Engineer: The target is uracil-DNA glycosylase from a Nitrospinota bacterium: MADQPAILSKANGNLHANIVFVAEAPGRFGAGRTGIPFHGDKSGDNFETLLAHIGLTRKDVFITNAALCNPLENGNNRRPKTSEIKNCQPFLKKTLDLICPEVVVTLGSTGLQAINLILGTRYQLKDRVAQPLTTPGFILFPLYHPSPRVTNWMRPLAQQKKDFKKIPRSTGE

The starting nanobody, numbered sequentially along its chain, is: QVQLQESGGGLVQAGGSLRLSCAASGSTLSDYFVTWYRQAPGKQREWVATMTRRGTTAYASSVEGRFTLSRDNAKNTVYLQMNSLKPEDTAVYYCNLSRFTDQYWGQGTQVTVSS

Predicted starting complex, target first:
Amino acid sequence: MADQPAILSKANGNLHANIVFVAEAPGRFGAGRTGIPFHGDKSGDNFETLLAHIGLTRKDVFITNAALCNPLENGNNRRPKTSEIKNCQPFLKKTLDLICPEVVVTLGSTGLQAINLILGTRYQLKDRVAQPLTTPGFILFPLYHPSPRVTNWMRPLAQQKKDFKKIPRSTGE
Amino acid sequence: QVQLQESGGGLVQAGGSLRLSCAASGSTLSDYFVTWYRQAPGKQREWVATMTRRGTTAYASSVEGRFTLSRDNAKNTVYLQMNSLKPEDTAVYYCNLSRFTDQYWGQGTQVTVSS
């Protein structure tokens, strides 16, 4: 409807998606100002590979971040602070309320922290990776981030493909 | 008033099967997430399985591959098919309907798996 375009746009994917991905933060300055999450870097290539592994493309899902409303200082990519995630909580919650997804997949511990703040929970990624969690409004599915730092060290892409296969899905999607 | 009636519990040998039913009245069951929980004596209630409004299912790791949810909209009923039962599955099983602020609970049905 008359929502803020930068928060709810088709560049983020399907506004009626059954699956919403919540990552950490957008790159500080996306080239060309396209607003396309996970675009133009290796993390994005990995994410598209993971989606394709389960028969999906960006057009089938919705992708957002834990920290959309607190741009960082110039020149530096850094993890959002807890206060920045808190400040973005109303936008993330409104986004989820409007899309009404069946599954929310968090990518990385920061995405999970953002959902914890909305739910009042304290799930940790190391304890819950690739395991569904029931919530009143969606199934929460915590996953590792697809960045090269993670795929080269903590969770190889091959394992992340197995994790993506476990995402709860309806057969008629 | 929304009411839930669980049924299908009982005593079964290890390796056996049971099918639990959760029949709803006073509401359309497909407007809600339907969740099964279980509680063994002296333990906290634990999540077993959830079916979303659109039919997406998710299972606790302890039951995945053995338990299956299904729904019959004409009977306004969700079923939990429990196969390859183990003594550790012994518990009272509760059906829960939820959406955002609404929750409804059944009275529970006892499942006992003997070794």

Analyst: All the structures and binding outcomes here are computed predictions, and none comes from an assay.

Engineer: The first round changes the binder's threonine 52 to arginine, in CDR2. What happens?

Analyst: This is predicted to be strongly deleterious, so the starting sequence remains the working design. Thr52 hydrogen-bonds to the target's Glu102 and nestles against it and Ile139. With arginine, no reliable binding pose emerges. Its charge might seem to suit glutamate, but the long side chain probably cannot fit here.

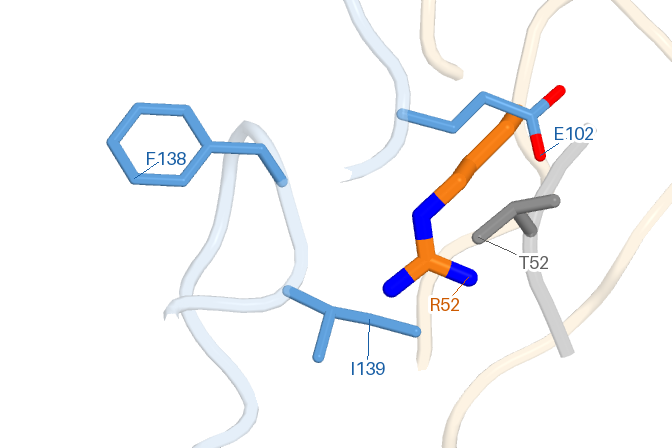
Threonine 52 to arginine near the target's Glu102, Phe138 and Ile139, with the old side chain gray, the new one orange and target residues blue. Throughout, dashed lines are the polar contacts of just the one model drawn; a bond that most other predictions lack is treated as absent in the text.

Engineer: What about serine 98 to tryptophan, in CDR3?

Analyst: It is expected to hurt and is dropped. Ser98 only grazes the target's Pro136, and with tryptophan the binder's placement becomes uncertain. A light contact need not mean there is room for a large ring.

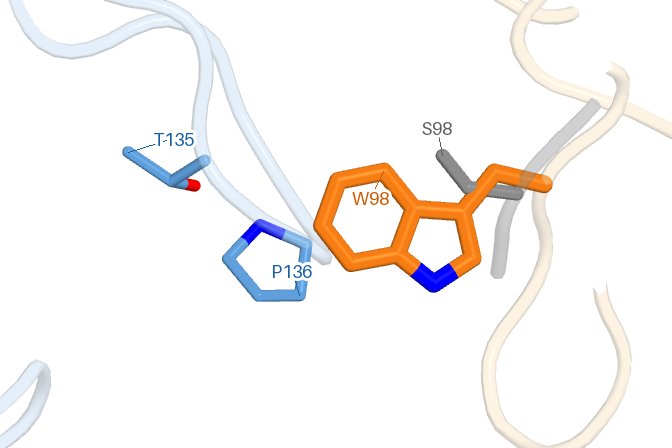
Serine 98 to tryptophan, beside the target's Thr135 and Pro136.

Engineer: And threonine 35 to leucine, in CDR1?

Analyst: That is predicted to be harmful, so threonine stays. It lightly brushes the target's Thr134, whereas the leucine variant has no dependable pose. Extra bulk or the missing hydroxyl could be responsible, but so faint a contact cannot tell us which.

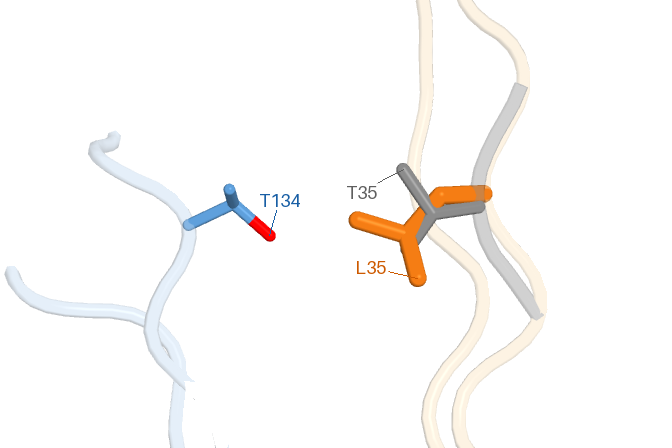
Threonine 35 to leucine, with the target's Thr134.

Engineer: How does alanine 58 to asparagine fare, in CDR2?

Analyst: The mutation is predicted to be neutral and is not kept. Ala58 rests against the target's Pro132 and Ile139, while the more polar asparagine only skims Thr134 and Ile139. The binder's Trp47 loses the target's Pro132, and hydrogen bonds from its Thr50 and Arg54 to the target's Thr134 and Asn18 disappear. New contacts may compensate: Thr50 now leans on Thr134, and the binder's Arg53 reaches the target's Cys100 and the backbone of Pro101.

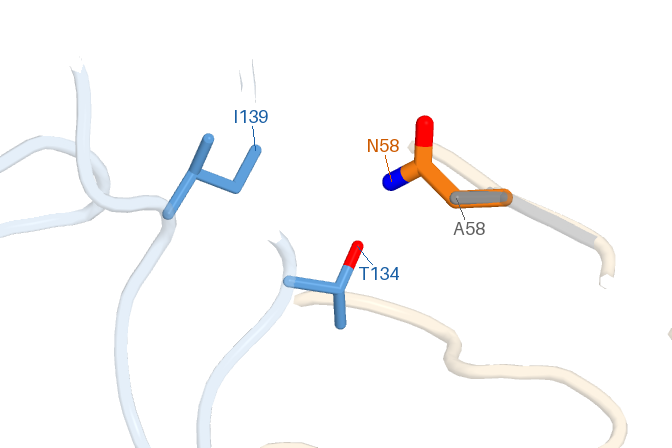
Alanine 58 to asparagine near the target's Thr134 and Ile139, with the old binder laid onto the new pose.

Engineer: Next door in CDR2, what does threonine 57 to serine do?

Analyst: It is predicted to be harmless, with no gain, so the working design stands. Both residues make only glancing contact with the target's Pro168, suggesting that threonine's methyl group contributes little.

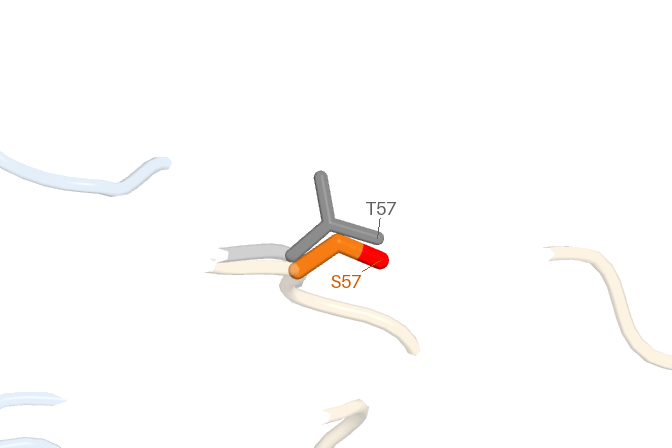
Threonine 57 to serine, with no target residue close enough to draw.

Engineer: And the same swap in CDR1, threonine 28 to serine?

Analyst: The prediction is neutral, and Thr28 stays. Neither side chain keeps any lasting contact with the target, so there is little for this conservative mutation to alter.

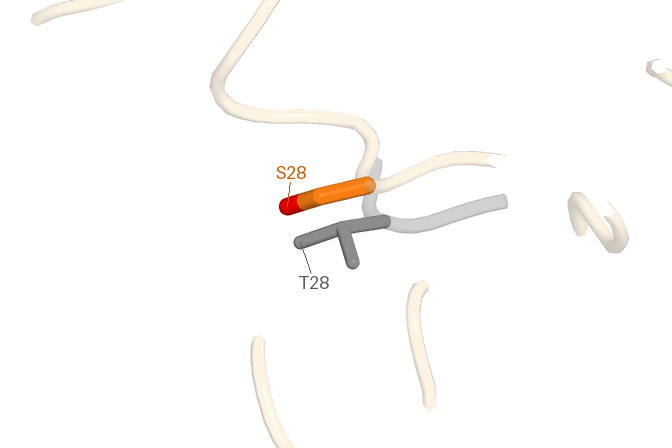
Threonine 28 to serine, with no target residue within drawing range.

Engineer: What comes of phenylalanine 100 to glycine, in CDR3?

Analyst: This is predicted to be beneficial, and it enters the working design. The phenylalanine ring lies against the target's Gly137, whereas glycine merely brushes Pro136. Elsewhere, the binder's Thr56 gains packing against the target's Glu102. Removing the ring, or making the loop more flexible, may let CDR2 settle more closely.

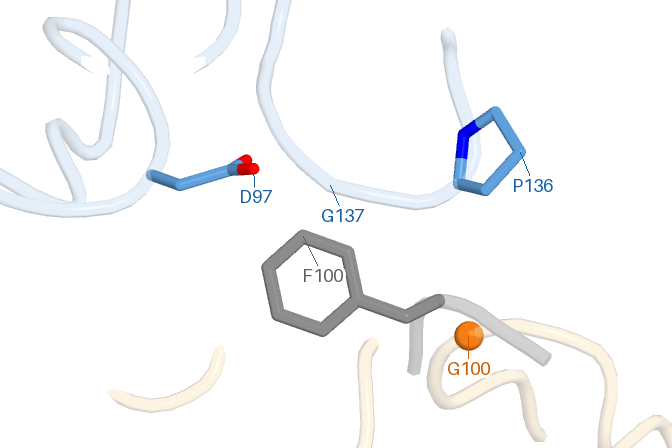
Phenylalanine 100 to glycine, with the target's Asp97, Pro136 and Gly137.

Engineer: With Gly100 in the binder, what about serine 98 to tyrosine?

Analyst: It is predicted to be deleterious, so serine is retained. Tyrosine presses against the target's Pro136 more fully than serine does, but the binder's Thr56 loses its packing with the target's Glu102, and Ala58 loses contact with the target's Pro168. Taken with the tryptophan round, this suggests that a big ring here disturbs the fit elsewhere.

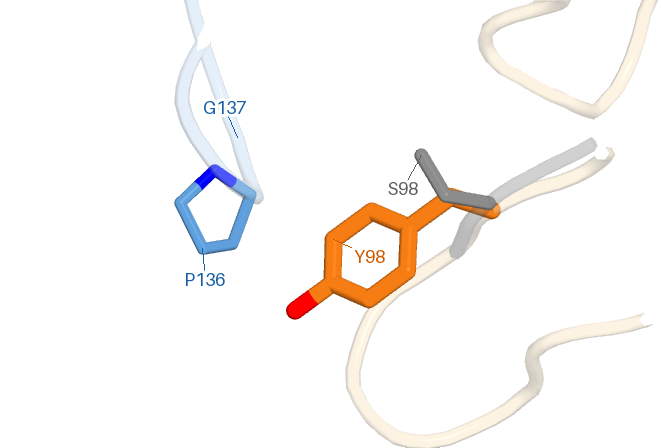
Serine 98 to tyrosine, beside the target's Pro136 and Gly137.

Engineer: Back in CDR2, how does arginine 53 to serine turn out?

Analyst: That mutation is expected to hurt and is set aside. Either residue only just reaches the target's Glu102, though with serine the binder's Thr56 no longer packs against that glutamate. The direct contacts explain little, but a long, positive side chain may suit this acidic neighbour.

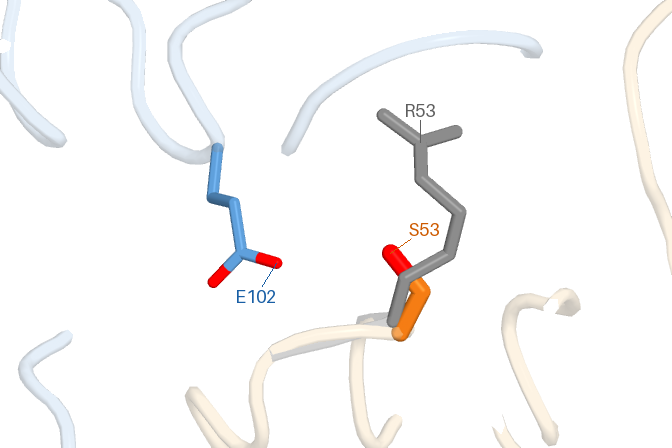
Arginine 53 to serine, near the target's Glu102.

Engineer: What does phenylalanine 33 to tyrosine do, in CDR1?

Analyst: It is predicted to be harmful, and phenylalanine stays. Phe33 lies against the target's Gly137 and Phe138. Tyrosine keeps the Gly137 contact and hydrogen-bonds to its backbone, but loses Phe138. The new bond apparently does not repay the lost packing.

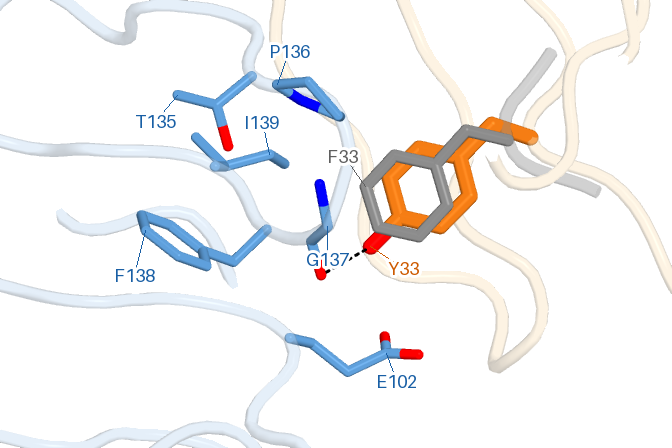
Phenylalanine 33 to tyrosine, with the target's Glu102 and the stretch from Thr135 to Ile139.

Engineer: And threonine 56 to isoleucine, in CDR2?

Analyst: This is predicted to be helpful, and it joins Gly100 in the working design. Thr56 hydrogen-bonds to the target's Glu102 and sits against Glu102, Pro168 and Arg169. Isoleucine gives up the bond but keeps that packing and extends it to the target's Asn18 and Val103. The binder's Arg53 also forms a salt bridge with Glu102. The larger nonpolar side chain probably fills this site better, since even charged residues offer carbon chains to lean on.

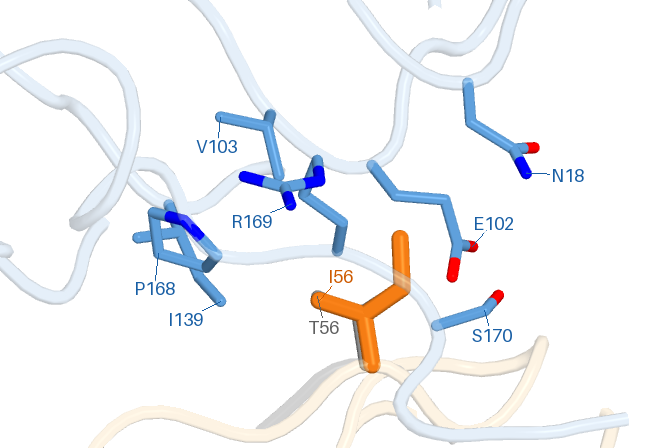
Threonine 56 to isoleucine, among target residues including Asn18, Glu102, Val103, Pro168 and Arg169.

Engineer: What happens with threonine 52 to valine, in the same loop?

Analyst: It is expected to hurt badly and is discarded. Thr52 hydrogen-bonds to the target's Glu102 and contacts Ile139, while the valine variant yields no trustworthy pose. Valine has nearly threonine's shape but no hydroxyl, which points to that bond as important. Together with the arginine round, this suggests the site needs both small size and a hydrogen-bond donor.

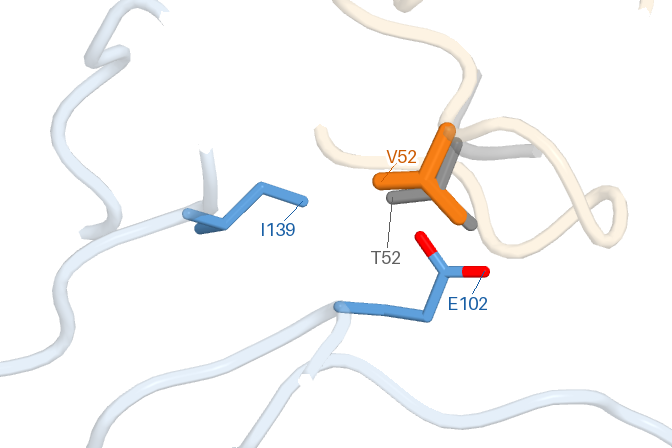
Threonine 52 to valine, beside the target's Glu102 and Ile139.

Engineer: How about phenylalanine 33 to tryptophan, in CDR1?

Analyst: The predicted effect is neutral, so Phe33 remains. Unlike tyrosine, tryptophan keeps both the target's Gly137 and Phe138, and it also reaches Glu102 and Ile139. However, the binder's Arg53 loses its salt bridge, and Ile56 trades the target's Asn18 for Ser170. The gains and losses seem to cancel.

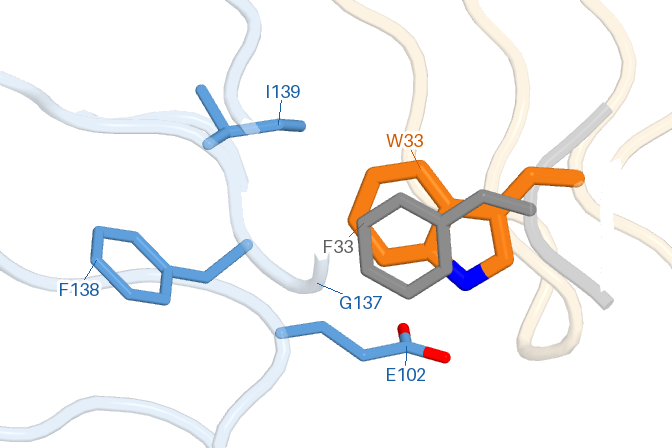
Phenylalanine 33 to tryptophan, with the target's Glu102, Gly137, Phe138 and Ile139.

Engineer: What does threonine 50 to isoleucine bring, in CDR2?

Analyst: It is predicted to be deleterious and is not carried forward. Thr50 hydrogen-bonds to the target's Thr134. Isoleucine replaces that with packing against Thr134 and Ile139, while the binder's Ile56 picks up the target's Ser170. The same swap is favored at position 56, but here the polar pairing appears to be worth more than added nonpolar contact.

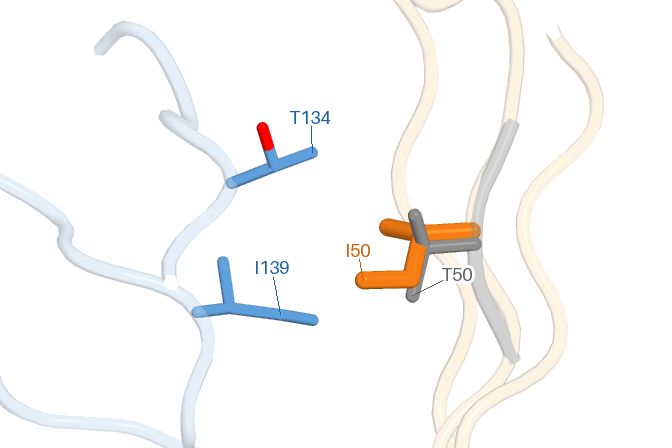
Threonine 50 to isoleucine, next to the target's Thr134 and Ile139.

Engineer: And arginine 53 to lysine, also in CDR2?

Analyst: This is predicted to be harmless but no improvement, so arginine stays. In the working design, Arg53 forms a salt bridge with the target's Glu102, a main-chain hydrogen bond to it, and a hydrogen bond to the backbone of the target's Cys100. Lysine keeps only the main-chain bond to Glu102. The salt bridge therefore looks dispensable, and length or positive charge may be what serine lacks.

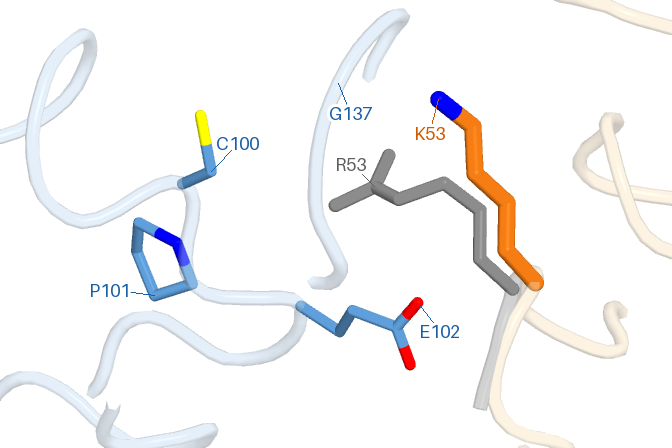
Arginine 53 to lysine, with the target's Cys100, Pro101, Glu102 and Gly137.

Engineer: Which design comes out best overall?

Analyst: The one carrying phenylalanine 100 to glycine and threonine 56 to isoleucine. It is predicted to bind far better than the starting nanobody, with moderate confidence in the modelled interface. Its sequence is: QVQLQESGGGLVQAGGSLRLSCAASGSTLSDYFVTWYRQAPGKQREWVATMTRRGITAYASSVEGRFTLSRDNAKNTVYLQMNSLKPEDTAVYYCNLSRGTDQYWGQGTQVTVSS

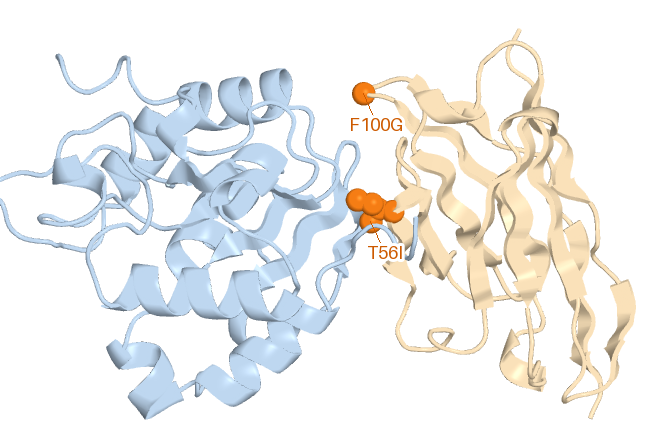
The whole final complex, with the target pale blue, the binder pale orange and the side chains that differ from the start as orange spheres.

Engineer: So what does this target want from a binder?

Analyst: The predictions favor an interface led by CDR2 and centred on the target's Glu102. The binder's Thr52 supplies a small hydroxyl-bearing side chain for it, position 53 prefers arginine or lysine, and Arg54 adds a main-chain hydrogen bond. Position 56 favors nonpolar isoleucine against the target's Val103, Pro168 and their neighbours.

The binder's Thr50 is best left hydrogen-bonding to the target's Thr134, with Trp47 and Ala58 covering the strand surface around the target's Pro132. Binder position 33 suits phenylalanine or tryptophan against the target's Gly137 and Phe138. CDR3 does best with small residues near the target's Pro136: Gly100, and Ser98, which hydrogen-bonds to that proline's backbone in the final model.

In the binder, the predictions argue against losing the hydroxyl at 50 or 52, large rings at 98, tyrosine at 33, leucine at 35 and serine at 53.